The starting design was a 77-residue minibinder set against a DUF5615 family PIN-like protein from Cyanophyceae.

Target sequence: MLILLDENLLNKQLKQPFTERGYRVLNVYDLRWQGLKDREILERASSYPFDIFITADKNLPHQQNLSRYSIRVIVLNTRAT

Starting binder: MKKKLSKKEKIKIEKKQIEFALLMVENPKLFKAFIANGLDKNSKVKQYKDYVELTAIEDGEELTVEFYKKFKFLIEQ

Backbone model:
Amino acid sequence: MLILLDENLLNKQLKQPFTERGYRVLNVYDLRWQGLKDREILERASSYPFDIFITADKNLPHQQNLSRYSIRVIVLNTRAT
Amino acid sequence: MKKKLSKKEKIKIEKKQIEFALLMVENPKLFKAFIANGLDKNSKVKQYKDYVELTAIEDGEELTVEFYKKFKFLIEQ
């Protein structure tokens, strides 16, 4: 299982839950994909392939047609209400 | 008046959300049962057509993980 963390989730501590379970995790910065548009990130991640893409951008699913991609997308909404 | 989350608080919440995401991914049958029983309506987990959203509100995160573990036990019988 290979996980991609979006550039809004760059804190090194966020990899810890994955590595503790023996999963491989990379972020957008590890791949030098920073600054790419969301569509290109999704295309590259699906072709790599990554199994899961995790992002804190709650607008991404409304801006992209996620059904085009085989990758599972999980959105983290961390704002205090 | 709402406080802005500190970096430490945000990271703590994000780590908990990731831990739940891992339980969900590791237990696809359990997650399907969770959604089929409407439990996402009372939790910080929302299944949409093409993605899942994890929301952190102060009181709900730990209950969601505990509840998911309870359903894992029930499904594996």

All structures and binding outcomes here were predicted, not measured. Residues belong to the binder unless identified as the target's.

Helix 1 laid I18, A21, L22 and V25 across a largely hydrophobic face that included target L14, P17, F18, I52, I74 and L76, while E26 formed a salt bridge with target R21. Strand 2 paired with the backbone of target V73 to N77, and its Y51 rested against target P61, L66, V73 and V75. Each trial mutated the best design so far, called the reference.

Trial 1 combined I11→V, E19→F and Y51→F, and binding was expected to decrease relative to the starting design. I11 had touched target N11 and Q13, E19 had touched target P17, and Y51 had filled its patch beside the target strand. The variant could not be placed reliably, so neither a contact nor a single mutation can be blamed.

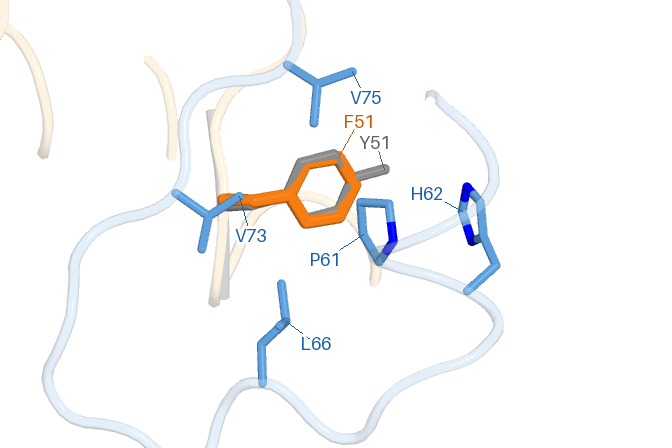
Y51→F beside target P61, L66, V73 and V75, with the old side chain gray, the new one orange and target residues blue. Dashes in these pictures mark polar contacts in a single prediction; only those that persist from model to model count as bonds in the text.

In trial 2, following V25→A, predicted affinity fell below the reference. Alanine still reached target M1 and I52, but probably covered them less fully than branched valine. Elsewhere, F31 met target R72 and I74, and K15 lost its hydrogen bond to target Q16.

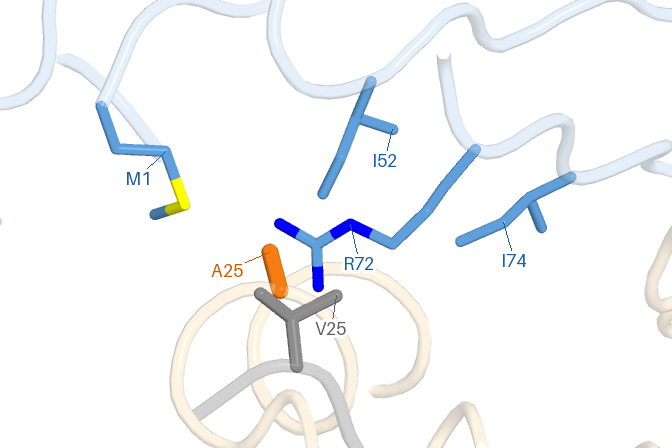
V25→A with target M1, I52, R72 and I74.

The trial 3 variant, carrying E14→L, G60→D and K70→Y, performed better than the reference in the predictions. E14 had lain against target L9 and T78; leucine kept target L9 and added target L14, A80 and T81. A nonpolar side chain plausibly suited these surroundings better than a carboxylate. Positions 60 and 70 made no lasting contact before or after, though the leucine was not tested alone. All three mutations were carried forward.

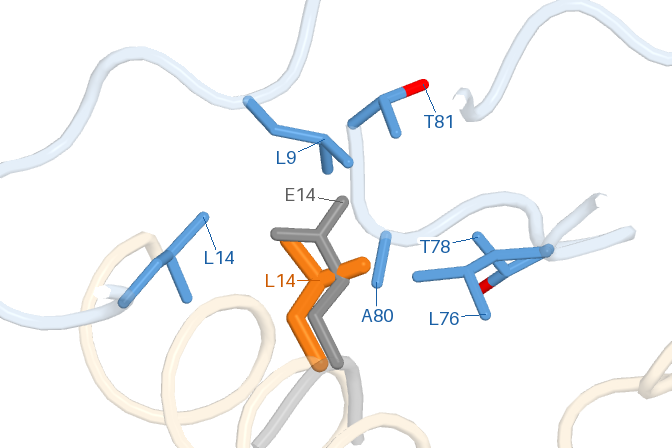
E14→L among target L9, L14, T78, A80 and T81.

In trial 4, E19→L was predicted to weaken binding. Glutamate had rested on target P17, whereas leucine only grazed target R21, and L22 also lost its hold on that proline. The added hydrophobic surface apparently found little to cover.

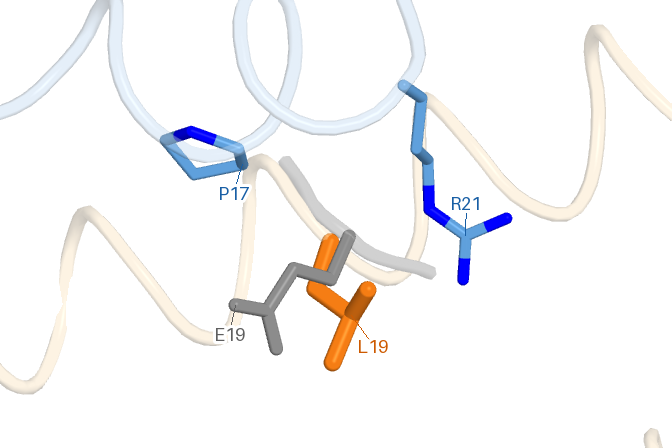
E19→L near target P17 and R21.

Under I13→Q, in trial 5, the modelled interface became weaker. Isoleucine's packing against target A80 gave way to a hydrogen bond with the backbone of target T78. K10 and L14 also left target A80, and new contacts from L14 and Q17 seemingly did not compensate.

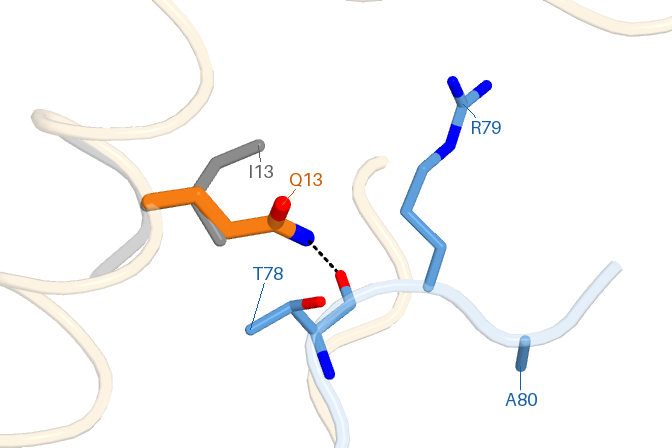
I13→Q beside target T78, R79 and A80.

Trial 6 paired V25→A with E61→L, which, per the model, probably lowered affinity greatly. Position 25 gave up target M1 and I52 and instead bonded through its backbone to target R72, while K2 came near the like charge of target R79. Position 61 had no stable contact in either form. The lost packing is a plausible cause given trial 2, but the size of the drop cannot be assigned to either mutation.

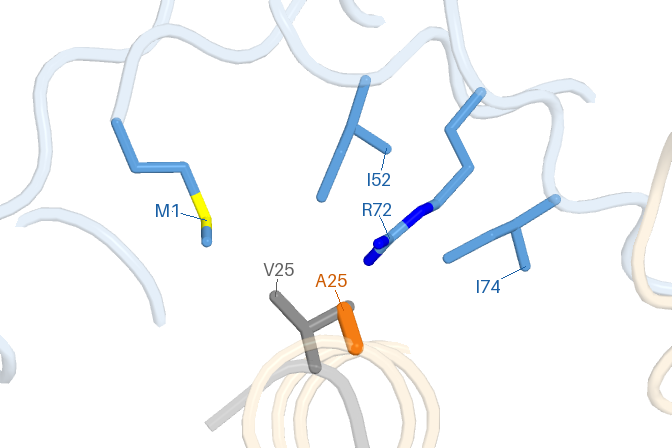
V25→A shown with target M1, I52, R72 and I74.

With E19→I in trial 7, binding was expected to decrease sharply. Isoleucine touched target P17 just as glutamate had, so the contacts do not explain the result.

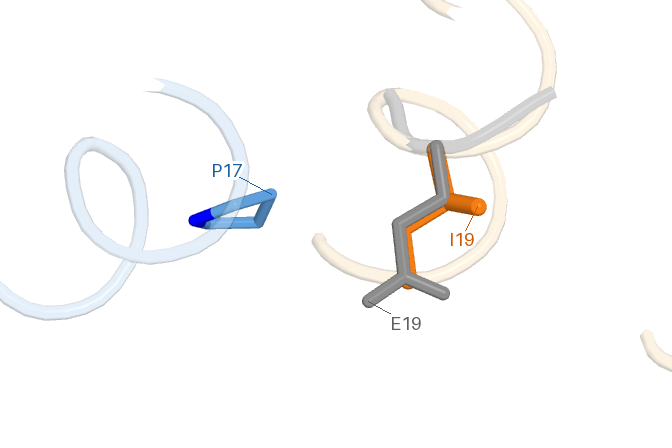
E19→I next to target P17.

After A21→W and Y51→I in trial 8, computed affinity decreased. Tryptophan kept alanine's contact with target I74, but I51 held none of the tyrosine's partners. D50 also left target L66 and S67, and V52 lost its backbone bond to target V75. Either removing the tyrosine ring or adding bulk at position 21 could have loosened the strand.

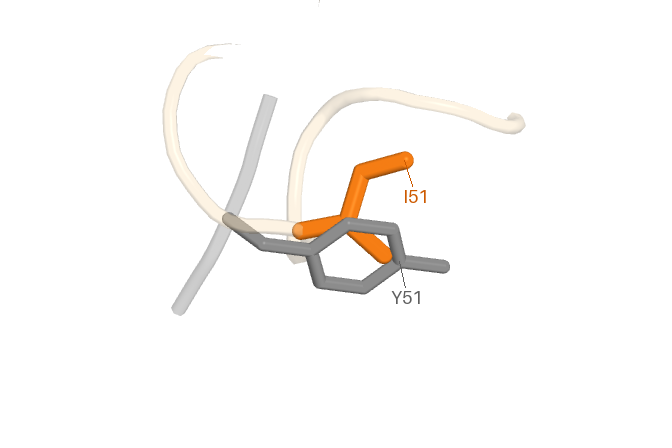
Y51→I with the old binder laid onto the new pose and no target residue near enough to draw.

Trial 9's I18→T variant was predicted to perform far worse than the reference. I18 had nestled among target L14, P17 and F18, and with threonine no dependable pose emerged. A smaller, polar side chain probably suited this oily patch poorly.

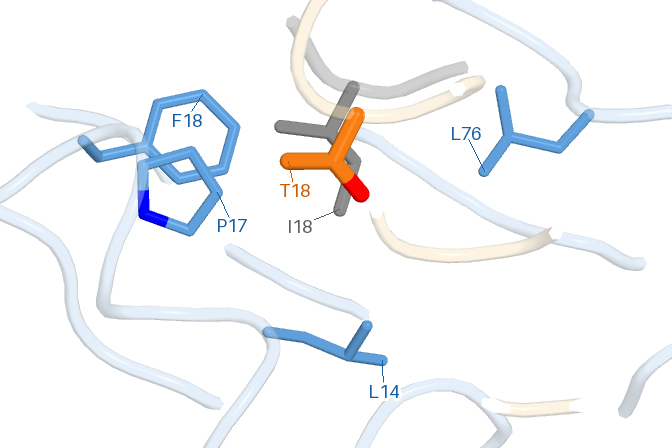
I18→T with target L14, P17, F18 and L76.

In trial 10, E53→K with L54→I was predicted to strengthen binding. E53 had touched target N77, while L54 had packed against target I74 and L76 and paired with the backbone of target V75 and N77. Neither new residue kept a steady contact, and the binder changed pose.

Strand 3 now lay along the target strand, with T64 bonded to the backbone of target N77 and F67 against target I74. Y70, introduced earlier, reached target R72 and I74, and both L14 and I18 gained target L76. The benefit therefore seems to have come from the new arrangement as a whole. Both mutations joined the reference.

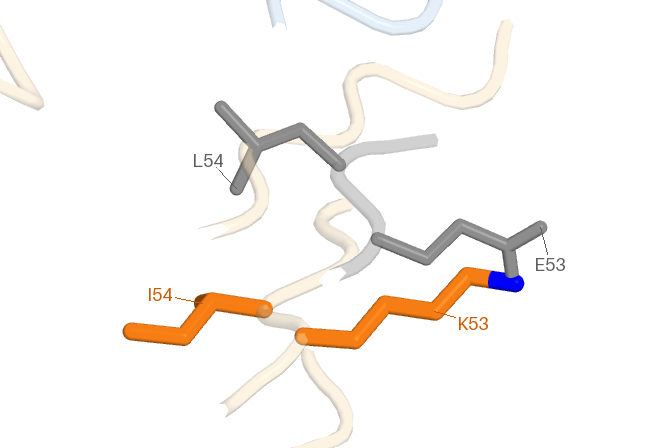
L54→I and E53→K with the old binder laid onto the new pose and no target residue within drawing range.

Under I13→T and F67→L, in trial 11, the predicted interface became much weaker. Position 13 went from brushing target T78 to resting on target A80, while L67 lost the phenylalanine's contact with target I74. The pose moved and T64 unpaired from target N77. The ring may have helped seat strand 3, although the two mutations were not separated.

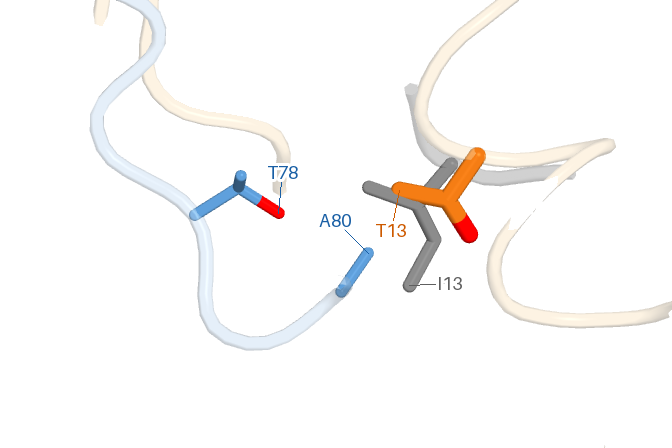
I13→T near target T78 and A80.

Trial 12 brought K44→Y, I54→L and Y70→K, and the model suggested a steep loss of affinity. Y44 found target P61, where lysine had had no partner, and L54 regained target I74 and a backbone bond to target V75. However, K70 lost the tyrosine's packing on target R72 and I74, and L14 and I18 left target L76. The binder appeared to slip back toward its earlier pose.

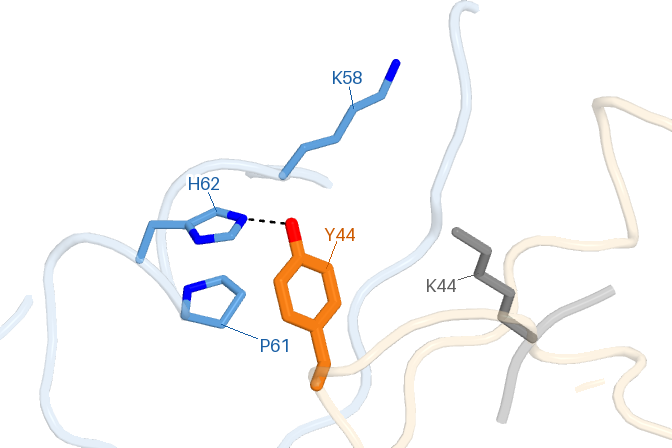
K44→Y with target K58, P61 and H62.

With E61→L alone in trial 13, binding was expected to increase. Glutamate had made no stable contact, whereas leucine lay against target T78. Its neighbors D60 and E62 gained backbone bonds to target T81 and R79, respectively, and this longer pairing apparently outweighed some lost contact with target N77. The same mutation had been part of trial 6, but alongside V25→A and before strand 3 lined the target. This time it was kept.

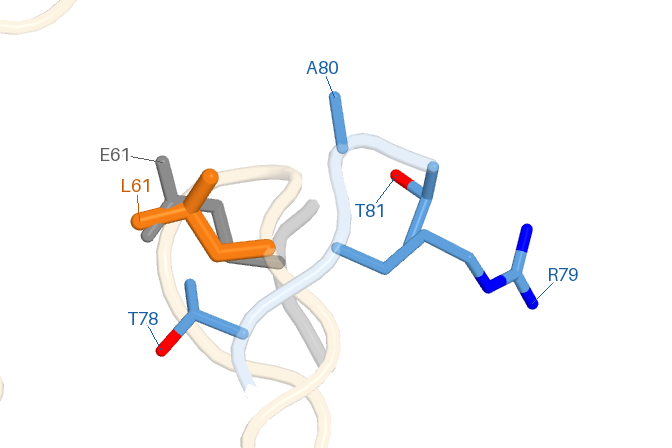
E61→L alongside target T78, R79, A80 and T81.

Following E66→K in trial 14, predicted affinity dropped far below the reference. E66 had both packed against target V75 and paired with its backbone; lysine did neither, and the binder shifted, taking I18 off target L76. Lysine has the same backbone groups, so the charge reversal presumably acted indirectly, by disfavoring the pose.

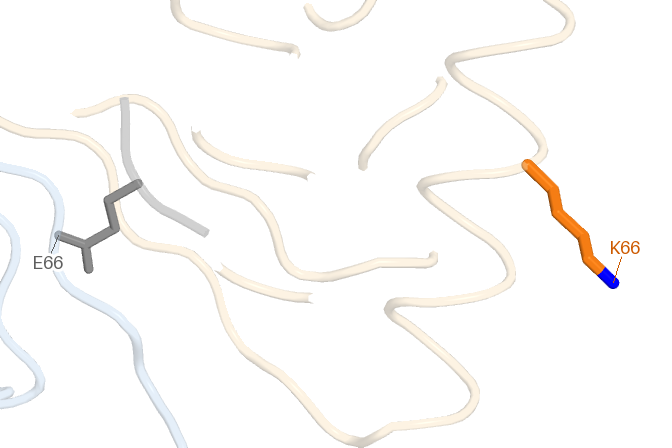
E66→K with the old binder overlaid on the new pose and no target residue close enough to show.

The trial 15 variant, D60→Y with L61→D, performed far worse in the model. The backbone bonding of position 60 to target T81 and the packing of position 61 on target T78 both vanished, and L14 and I18 left target L76 as the pose changed. Aspartate is charged and a poor strand former, which may have mattered, but the tyrosine could also have contributed.

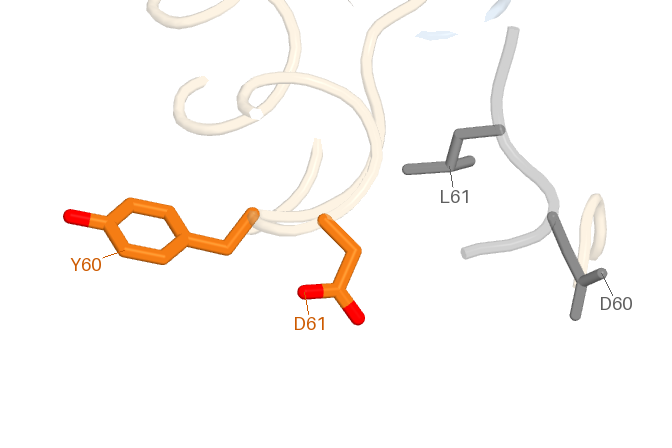
D60→Y and L61→D with the old binder overlaid on the new pose and no target residue in drawing range.

In trial 16, E62→D with Y68→I was predicted to weaken binding greatly. E62 had held target R79 through backbone pairing and a salt bridge. Y68 had paired with target V73 and covered target P61, L66, V73 and V75, the patch once occupied by Y51. Neither replacement stayed in contact, and the binder moved. As in trial 8, isoleucine may have been unable to replace a tyrosine on this patch, though neither trial isolated that change.

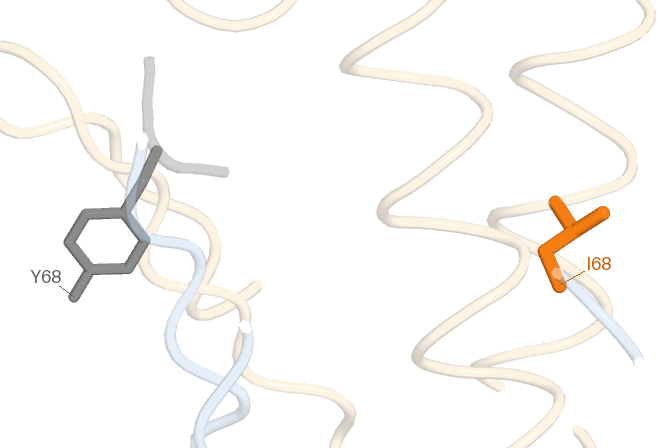
Y68→I with the old binder laid onto the new pose and no target residue near enough to show.

Under K69→F, in trial 17, the modelled interface stayed about as strong as the reference. Lysine had hydrogen-bonded to the backbone of target L66 and Y69 and touched target L66 and R72. Phenylalanine instead packed against target L66 and S67, perhaps a roughly even trade, and was not adopted.

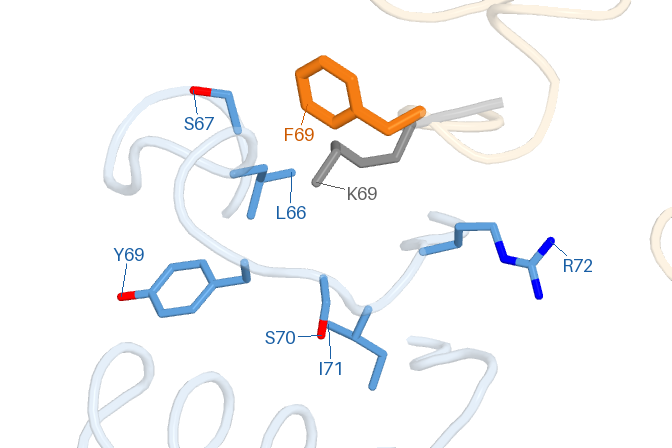
K69→F beside target L66, S67, Y69 and R72.

The best design overall came from trial 13 and carried E14→L, E53→K, L54→I, G60→D, E61→L and K70→Y. It was predicted to bind far better than the start, with a confidently modelled interface.

Final binder: MKKKLSKKEKIKILKKQIEFALLMVENPKLFKAFIANGLDKNSKVKQYKDYVKITAIEDDLELTVEFYKYFKFLIEQ

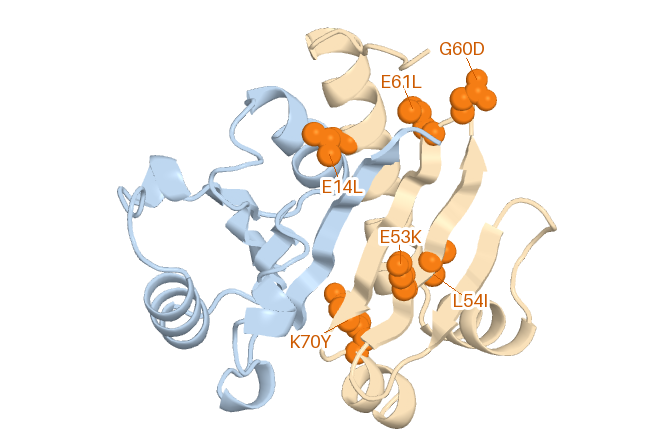
The final complex, with the target pale blue, the binder pale orange and side chains that differ from the start as orange spheres.

The predictions favor a binder that covers the target's hydrophobic face with a helix and pairs a strand along target V73 to T81. On the helix, they favor nonpolar side chains at L14, I18, L22 and V25, with E26 meeting target R21. Along the strand and just beyond it, they favor leucine at 61 against target T78, glutamate at 62 opposite target R79, and glutamate at 66. The favored pose also places Y68 on the patch around target P61 and L66, and F67 and Y70 over target I74, although these aromatics, like positions 14 and 62, were only changed in combination. K53 and I54 are worth keeping together despite lacking steady contacts, and position 69 accepts lysine or phenylalanine.

The predictions argue against shrinking V25, placing threonine at 18 or glutamine at 13, replacing E19 with a hydrophobic residue, or reversing the charge at 66. Above all, they disfavor changes that pull strand 3 off the target strand or lift the helix from target L76.